# Single replacements in a nanobody against an Acinetobacter rudis protein

A tyrosine flanked by two aspartates, at the end of the target chain, was the most distinctive residue of the site. The target was a DNA breaking-rejoining protein from Acinetobacter rudis, and the sequence used may represent one domain of it.

Target sequence: MKKVFSTICIGIAMLSSNDICAKVIEKQISFNKGSTGSQLNDKLTGYDSIQYTLYAKADQLLSFNITSTNNLAKINIYSPGDRPGSAEALYRDSTSGDIILPKTGAYTIQIYQMRNSARRGGTVKYNLNLSVVDYD

Starting nanobody (VHH): EVQLVESGGGLVQPGGSLRLSCAASGYTSSIFVMGWYRQAPGKGREFVAAIYNSGQTQYADSVKGRFTISRDNSKNTVYLQMNSLRAEDTAVYYCAAVLRGEGLKKYWGQGTQVTVSS

Folding the sequences together gives this model.
């Protein structure tokens, strides 16, 4: 899995609290040949986030689950063409779920940690399980 | 056998409203999600809206703010309230249900015609 680093300086209404540049770590997901799922392990520090890109087809069922240190990691999912920060999430602020994919294309699965832990500079380890399946 | 029966289609002027209903019966495992798809002449079937057993809803971008999916207390009937209808909403609307048992199975209704025309 290749890592691409992007740094986003947070310039929103809370500027005066913590003027820090959060890192956005970009990764691309591909399932192993013959597999419909992937298990991903990583960690987050502070306000950093990890954005996985997953190509999938319309009408497939995406199932996801994340476990993490003190259950602090959360997931947002964005449709193809939408990006974190400027569009409404297809699925938001969750640790598990299932969703019928509305479009064919590249989905963004954003992993971040709860605000209080992020604000304290905490490090959260997580295990992310993803599957994309068709109907029988 | 699982059966899905749609109703509420019809002819309506642009800007008008319709309410579609879909009643499910004959299922032996729990319904995981129910929703609506539509197919316009010469086009593929496209997702419109869904409601999950959790109560969470999902909409296609083209219908957000205009369509509302809901369900009754028994959770075997879903409704699609369609407001501010446009000519591009003209399609056969299909109810779908996904059941989670030993595998994922998807069932379709017969479809109901919605025509938006002056």
């Amino acid at each position: 899995m290749k890592k691409v680093f992007s740094t986003i300086c947070i310039g929103i209404a809370m500027l005066s609290s913590n003027d820090i540049c959060a890192k956005v770590i970009e990764k691309q997901i591909s399932f192993n040949k013959g597999s419909t799922g992937s298990q991903l392990n990583d960690k987050l520090t502070g306000y950093d986030s990890i954005q996985y890109t997953l190509y999938a087809k319309a009408d497939q069922l995406l199932s996801f689950n994340i476990t993490s240190t003190n259950n602090l990691a959360k997931i947002n999912i964005y449709s193809p063409g939408d990006r974190p920060g400027s569009a409404e999430a297809l699925y938001r602020d969750s640790t598990s779920g299932d969703i019928i994919l509305p479009k064919t294309g590249a989905y963004t699965i954003q992993i971040y940690q709860m605000r209080n832990s992020a604000r304290r500079g905490g490090t959260v380890k997580y295990n992310l399980n993803l599957s994309v399946v068709d109907y029988d | 056998e699982v059966q899905l029966v749609e109703s509420g289609g019809g002819l309506v002027q642009p800007g008008g409203s319709l309410r579609l209903s879909c009643a499910a019966s004959g299922y032996t495992s729990s319904i995981f999600v129910m929703g609506w798809y539509r197919q316009a002449p010469g086009k593929g079937r496209e997702f419109v809206a869904a409601i999950y057993n959790s109560g969470q809803t999902q909409y296609a971008d083209s219908v957000k703010g205009r369509f509302t999916i809901s369900r009754d207390n028994s959770k075997n009937t879903v409704y699609l309230q369609m407001n501010s209808l446009r000519a591009e909403d003209t399609a056969v609307y299909y109810c779908a249900a996904v059941l989670r048992g030993e595998g994922l199975k998807k069932y379709w209704g017969q479809g109901t015609q919605v025509t938006v025309s002056s």

All structures were predicted, and every change in binding was computed from those structures rather than measured. Residues are numbered sequentially along each chain, not by an antibody scheme.

Besides this loop tyrosine, Tyr135, the site included a second one, Tyr91, and strands bearing hydrophobic Leu61, Ile99 and Ile100 alongside acidic Asp59 and Asp98. Each step made one replacement in the running best, initially the starting nanobody, and was judged against it.

## Q56S

Predicted binding was greatly reduced by Q56S in CDR2. The binder's Gln56 had lain against target Tyr91 and hydrogen-bonded to it, whereas the serine variant could not be placed reliably on the target. Serine is also polar, but was probably too short to reach the tyrosine. Gln56 was kept.

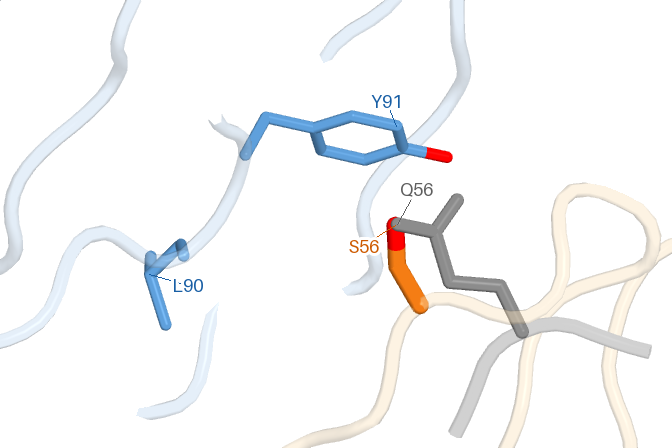
Q56S is shown with the old side chain in gray, the new one in orange, and target Leu90 and Tyr91 in blue. Dashes in these pictures mark polar contacts in a single prediction; the description keeps to bonds found in a majority of the models.

## L104K

The CDR3 replacement L104K was predicted to be strongly deleterious and was discarded. Binder Leu104 had rested against target Leu61 and Tyr135, with a main-chain hydrogen bond to the backbone of Asp136. No dependable complex emerged with lysine, plausibly because its charge was costly to bury between hydrophobic side chains.

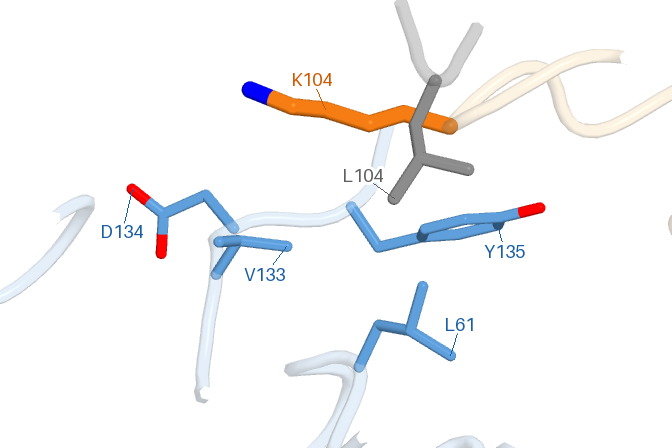
L104K is shown beside target Leu61, Val133, Asp134 and Tyr135.

## Y52H

Y52H in CDR2 left predicted binding essentially unchanged. The binder's tyrosine had contacted target Asp98 and Ile99 and hydrogen-bonded to the Ile100 backbone. Histidine instead lay against target Tyr91 and Ile99 and bonded to the Asp98 backbone. One polar aromatic ring apparently substituted for another, and with no clear gain Tyr52 stayed.

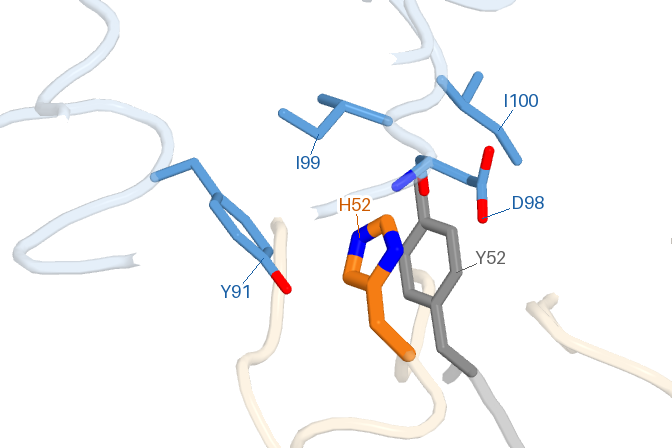
Y52H is shown with target Tyr91, Asp98, Ile99 and Ile100.

## Q58M

With Q58M, also in CDR2, the nanobody was predicted to bind far worse. Its Gln58 had touched target Ile99 and formed a hydrogen bond with the Ile100 backbone. The variant's position was uncertain, but methionine lacks the amide, which suggested that polarity mattered here as well as length. Glutamine was retained.

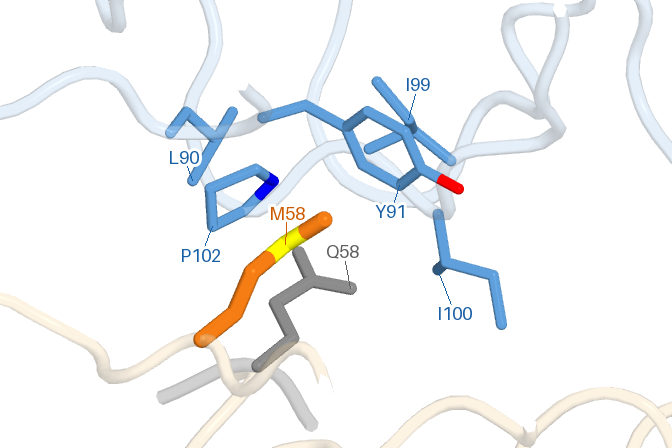
Q58M is shown near target Leu90, Tyr91, Ile99, Ile100 and Pro102.

## K106R

K106R in CDR3 improved predicted binding and was carried forward in the running best. Lysine and arginine each formed a salt bridge with target Asp59 and leaned on Tyr135, so the contacts alone did not explain the gain. Arginine's flat guanidinium group may have been better suited to meeting a carboxylate and an aromatic ring together.

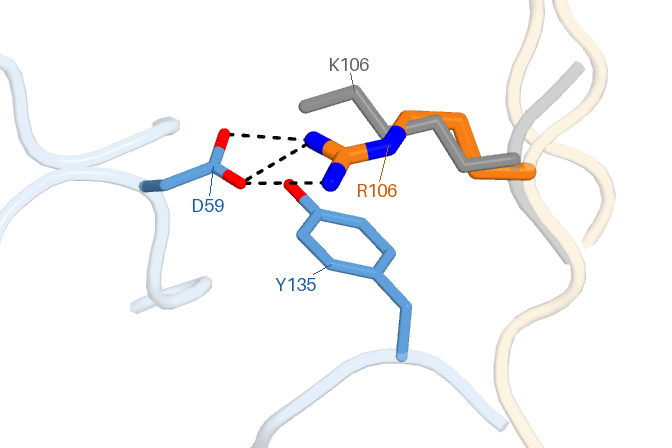
K106R is shown with target Asp59 and Tyr135.

## K105H

The neighbouring replacement K105H sharply reduced predicted binding and was dropped. Binder Lys105 had only grazed target Asp136, yet the histidine variant had no well-defined binding mode. So slight a contact hardly accounted for the loss, although positive charge near the target's acidic tail may have helped.

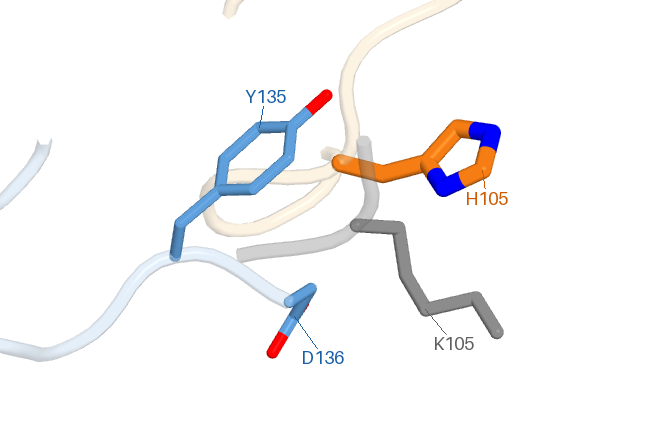
K105H is shown beside target Tyr135 and Asp136.

## R106F

R106F was predicted to be highly deleterious, so Arg106 remained. This CDR3 arginine had paired with target Asp59 while contacting Tyr135, and phenylalanine yielded no trustworthy complex. Since both lysine and arginine had supported the interface, the likely requirement was a positive charge facing the aspartate.

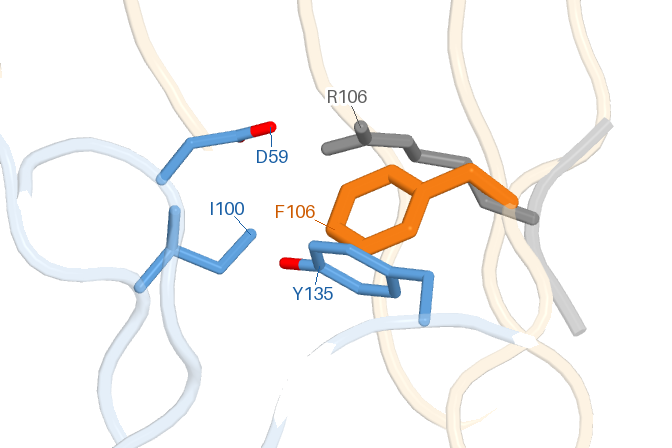
R106F is overlaid on the earlier design's pose, with target Asp59, Ile100 and Tyr135.

## R100Y

The CDR3 variant R100Y was predicted to bind much worse and was set aside. In the running best, Arg100 had made a salt bridge with target Asp98 and a hydrogen bond with Ser63. The variant's contacts could not be established, but tyrosine cannot supply the ion pair, and its loss was a probable cause.

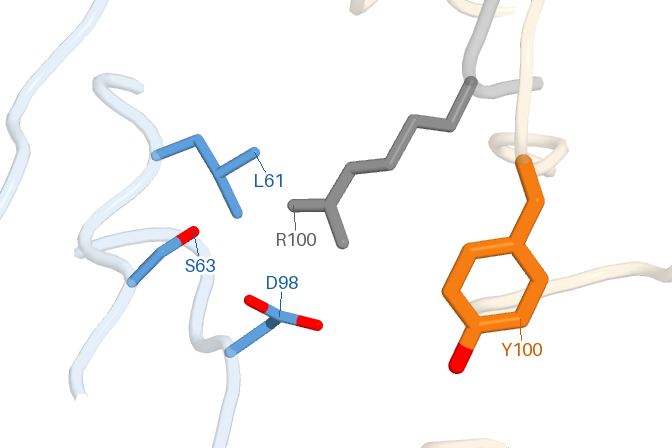
R100Y is shown with target Leu61, Ser63 and Asp98.

## G103A

Predicted binding was markedly reduced by G103A, and the glycine was kept. Binder Gly103 had made only marginal contact with target Asp136, and the alanine variant found no convincing placement. Contacts offered little explanation, though CDR3 may have needed a backbone conformation that glycine adopts more easily.

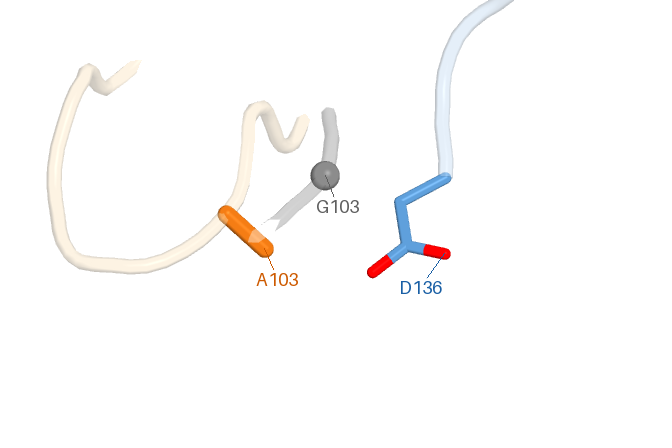
G103A is shown next to target Asp136.

## T57L

T57L in CDR2 was predicted to be beneficial, making K106R/T57L the running best. Neither threonine nor leucine touched the target consistently. Elsewhere, the binder's framework Tyr37 stopped packing against target Asp59. Nothing in these contacts explained the gain, which might have come from an indirect effect on the adjacent binder residues Gln56 and Gln58.

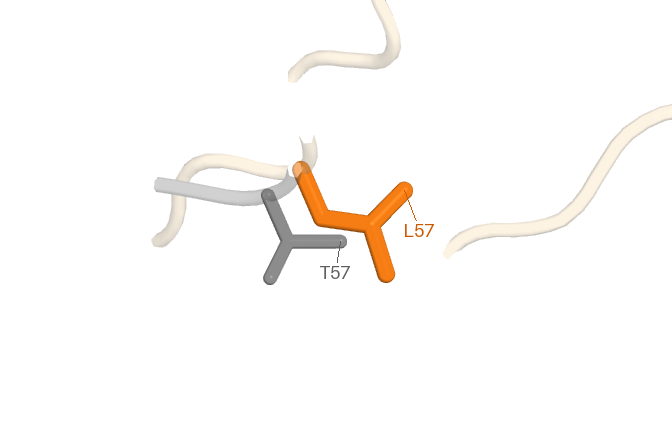
T57L is shown with no target residue close enough to be drawn.

## V98P

V98P in CDR3 greatly reduced predicted binding and was not adopted. Valine had contacted target Tyr135, while proline reached both Tyr135 and Ile100, and binder Asp61 gained a salt bridge with target Lys103. However, binder Phe47, Arg100 and Leu104 lost their respective contacts with target Ile100, Ser63 and Leu61. Proline restricts the backbone and lacks an amide hydrogen, so it may have distorted the base of the loop.

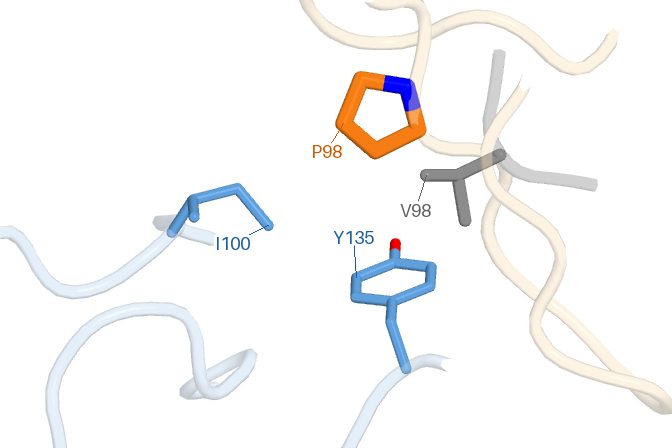
V98P is shown with target Ile100 and Tyr135.

## V33I

The nanobody carrying V33I in CDR1 was predicted to bind better and became the running best. Its Val33 had touched target Ile100 in the starting complex but no longer did so steadily by this step. Isoleucine restored that contact, presumably because its extra carbon extended its hydrophobic reach. Binder Gln56 also gained a hydrogen bond to the backbone of target Asp98.

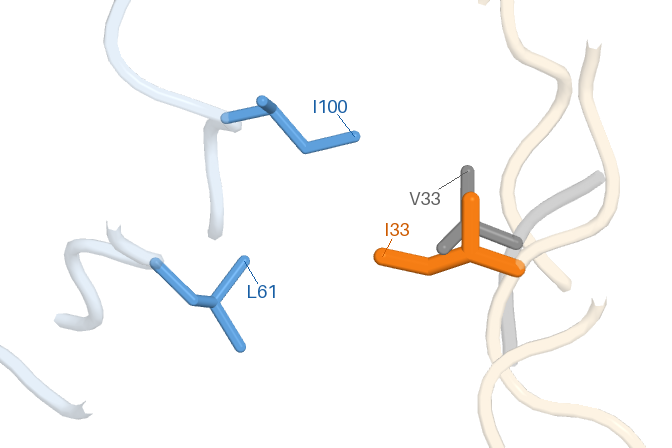
V33I is shown beside target Leu61 and Ile100.

## Y52T

Y52T was predicted to be severely deleterious, and Tyr52 was retained. The tyrosine had lain against target Asp98 and bonded to the Ile100 backbone, whereas threonine merely brushed Tyr91 and Asp98. Binder Gln56 also lost its new backbone hydrogen bond. Given the neutral result with histidine, this CDR2 position seemed to need the reach of a polar ring rather than simply a hydroxyl group.

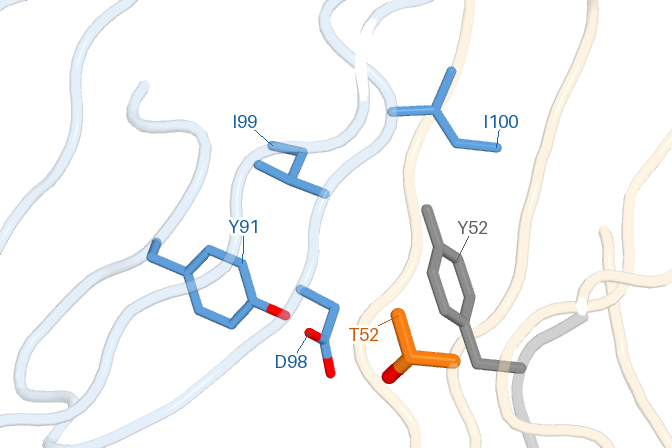
Y52T is shown with target Tyr91, Asp98, Ile99 and Ile100.

## I33R

With I33R, predicted binding was heavily reduced, so the isoleucine stayed. Binder Ile33 had sat against target Ile100, and no reliable arrangement was found for the arginine variant. A long, charged side chain probably fitted poorly in a nonpolar space that had accepted valine and favored isoleucine.

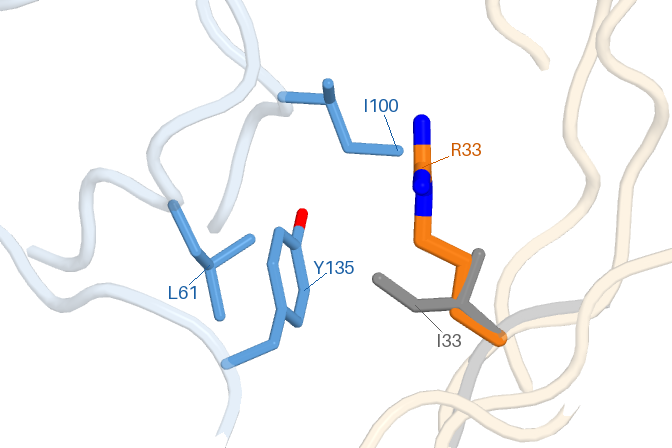
I33R is overlaid on the earlier design's pose, with target Leu61, Ile100 and Tyr135.

## L104A

The L104A variant was predicted to bind far worse and was not kept. Binder Leu104 had spanned target Leu61 and Tyr135 while its backbone hydrogen-bonded to Asp136. Alanine has the same backbone groups, yet the modelled complex became uncertain. Together with L104K, this implied a need for both bulk and hydrophobicity at this CDR3 position.

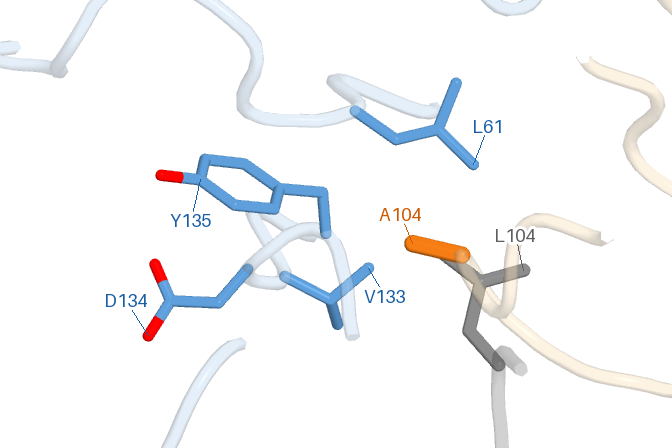
L104A is shown beside target Leu61, Val133, Asp134 and Tyr135.

## V33I/T57L/K106R

The best design overall combined V33I/T57L/K106R. It was predicted to bind far better than the starting nanobody, and its interface was modelled with confidence.

Final sequence: EVQLVESGGGLVQPGGSLRLSCAASGYTSSIFIMGWYRQAPGKGREFVAAIYNSGQLQYADSVKGRFTISRDNSKNTVYLQMNSLRAEDTAVYYCAAVLRGEGLKRYWGQGTQVTVSS

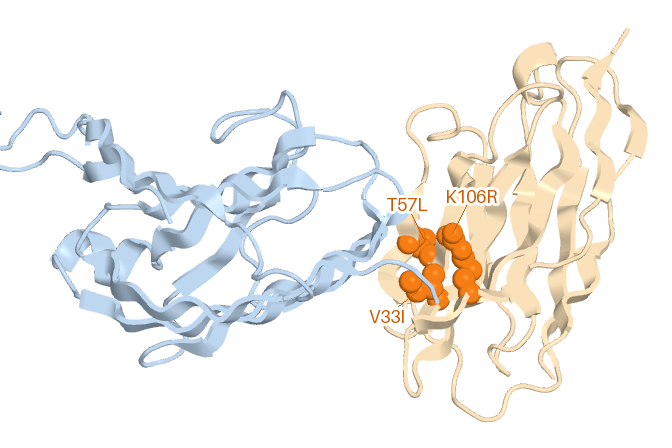
The whole final complex is shown with the target in pale blue, the binder in pale orange and the V33I/T57L/K106R side chains as orange spheres.

The predictions favored a binder that covered the target's hydrophobic residues and met the nearby aspartates with positive charge. For the hydrophobic part, they preferred isoleucine at binder position 33 against target Ile100 and leucine at 104 against target Leu61 and Tyr135. For charge, they preferred arginine at binder positions 100 and 106, facing target Asp98 and Asp59 respectively.

In CDR2, they favored tyrosine or histidine at 52 and glutamines at 56 and 58, able to hydrogen-bond to target Tyr91 or the backbone from Asp98 to Ile100. Leucine at binder position 57 helped without a steady contact. Binder Phe32, Tyr37 and Phe47 also lined the interface but were never varied.

The predictions disfavored shortening the binder's side chains at 52, 56 or 104, placing positive charge at 33 or 104, removing it from 100, 105 or 106, and giving up the amide at 58. They also argued for keeping Val98 and Gly103, where proline and alanine respectively may have disturbed the shape of CDR3.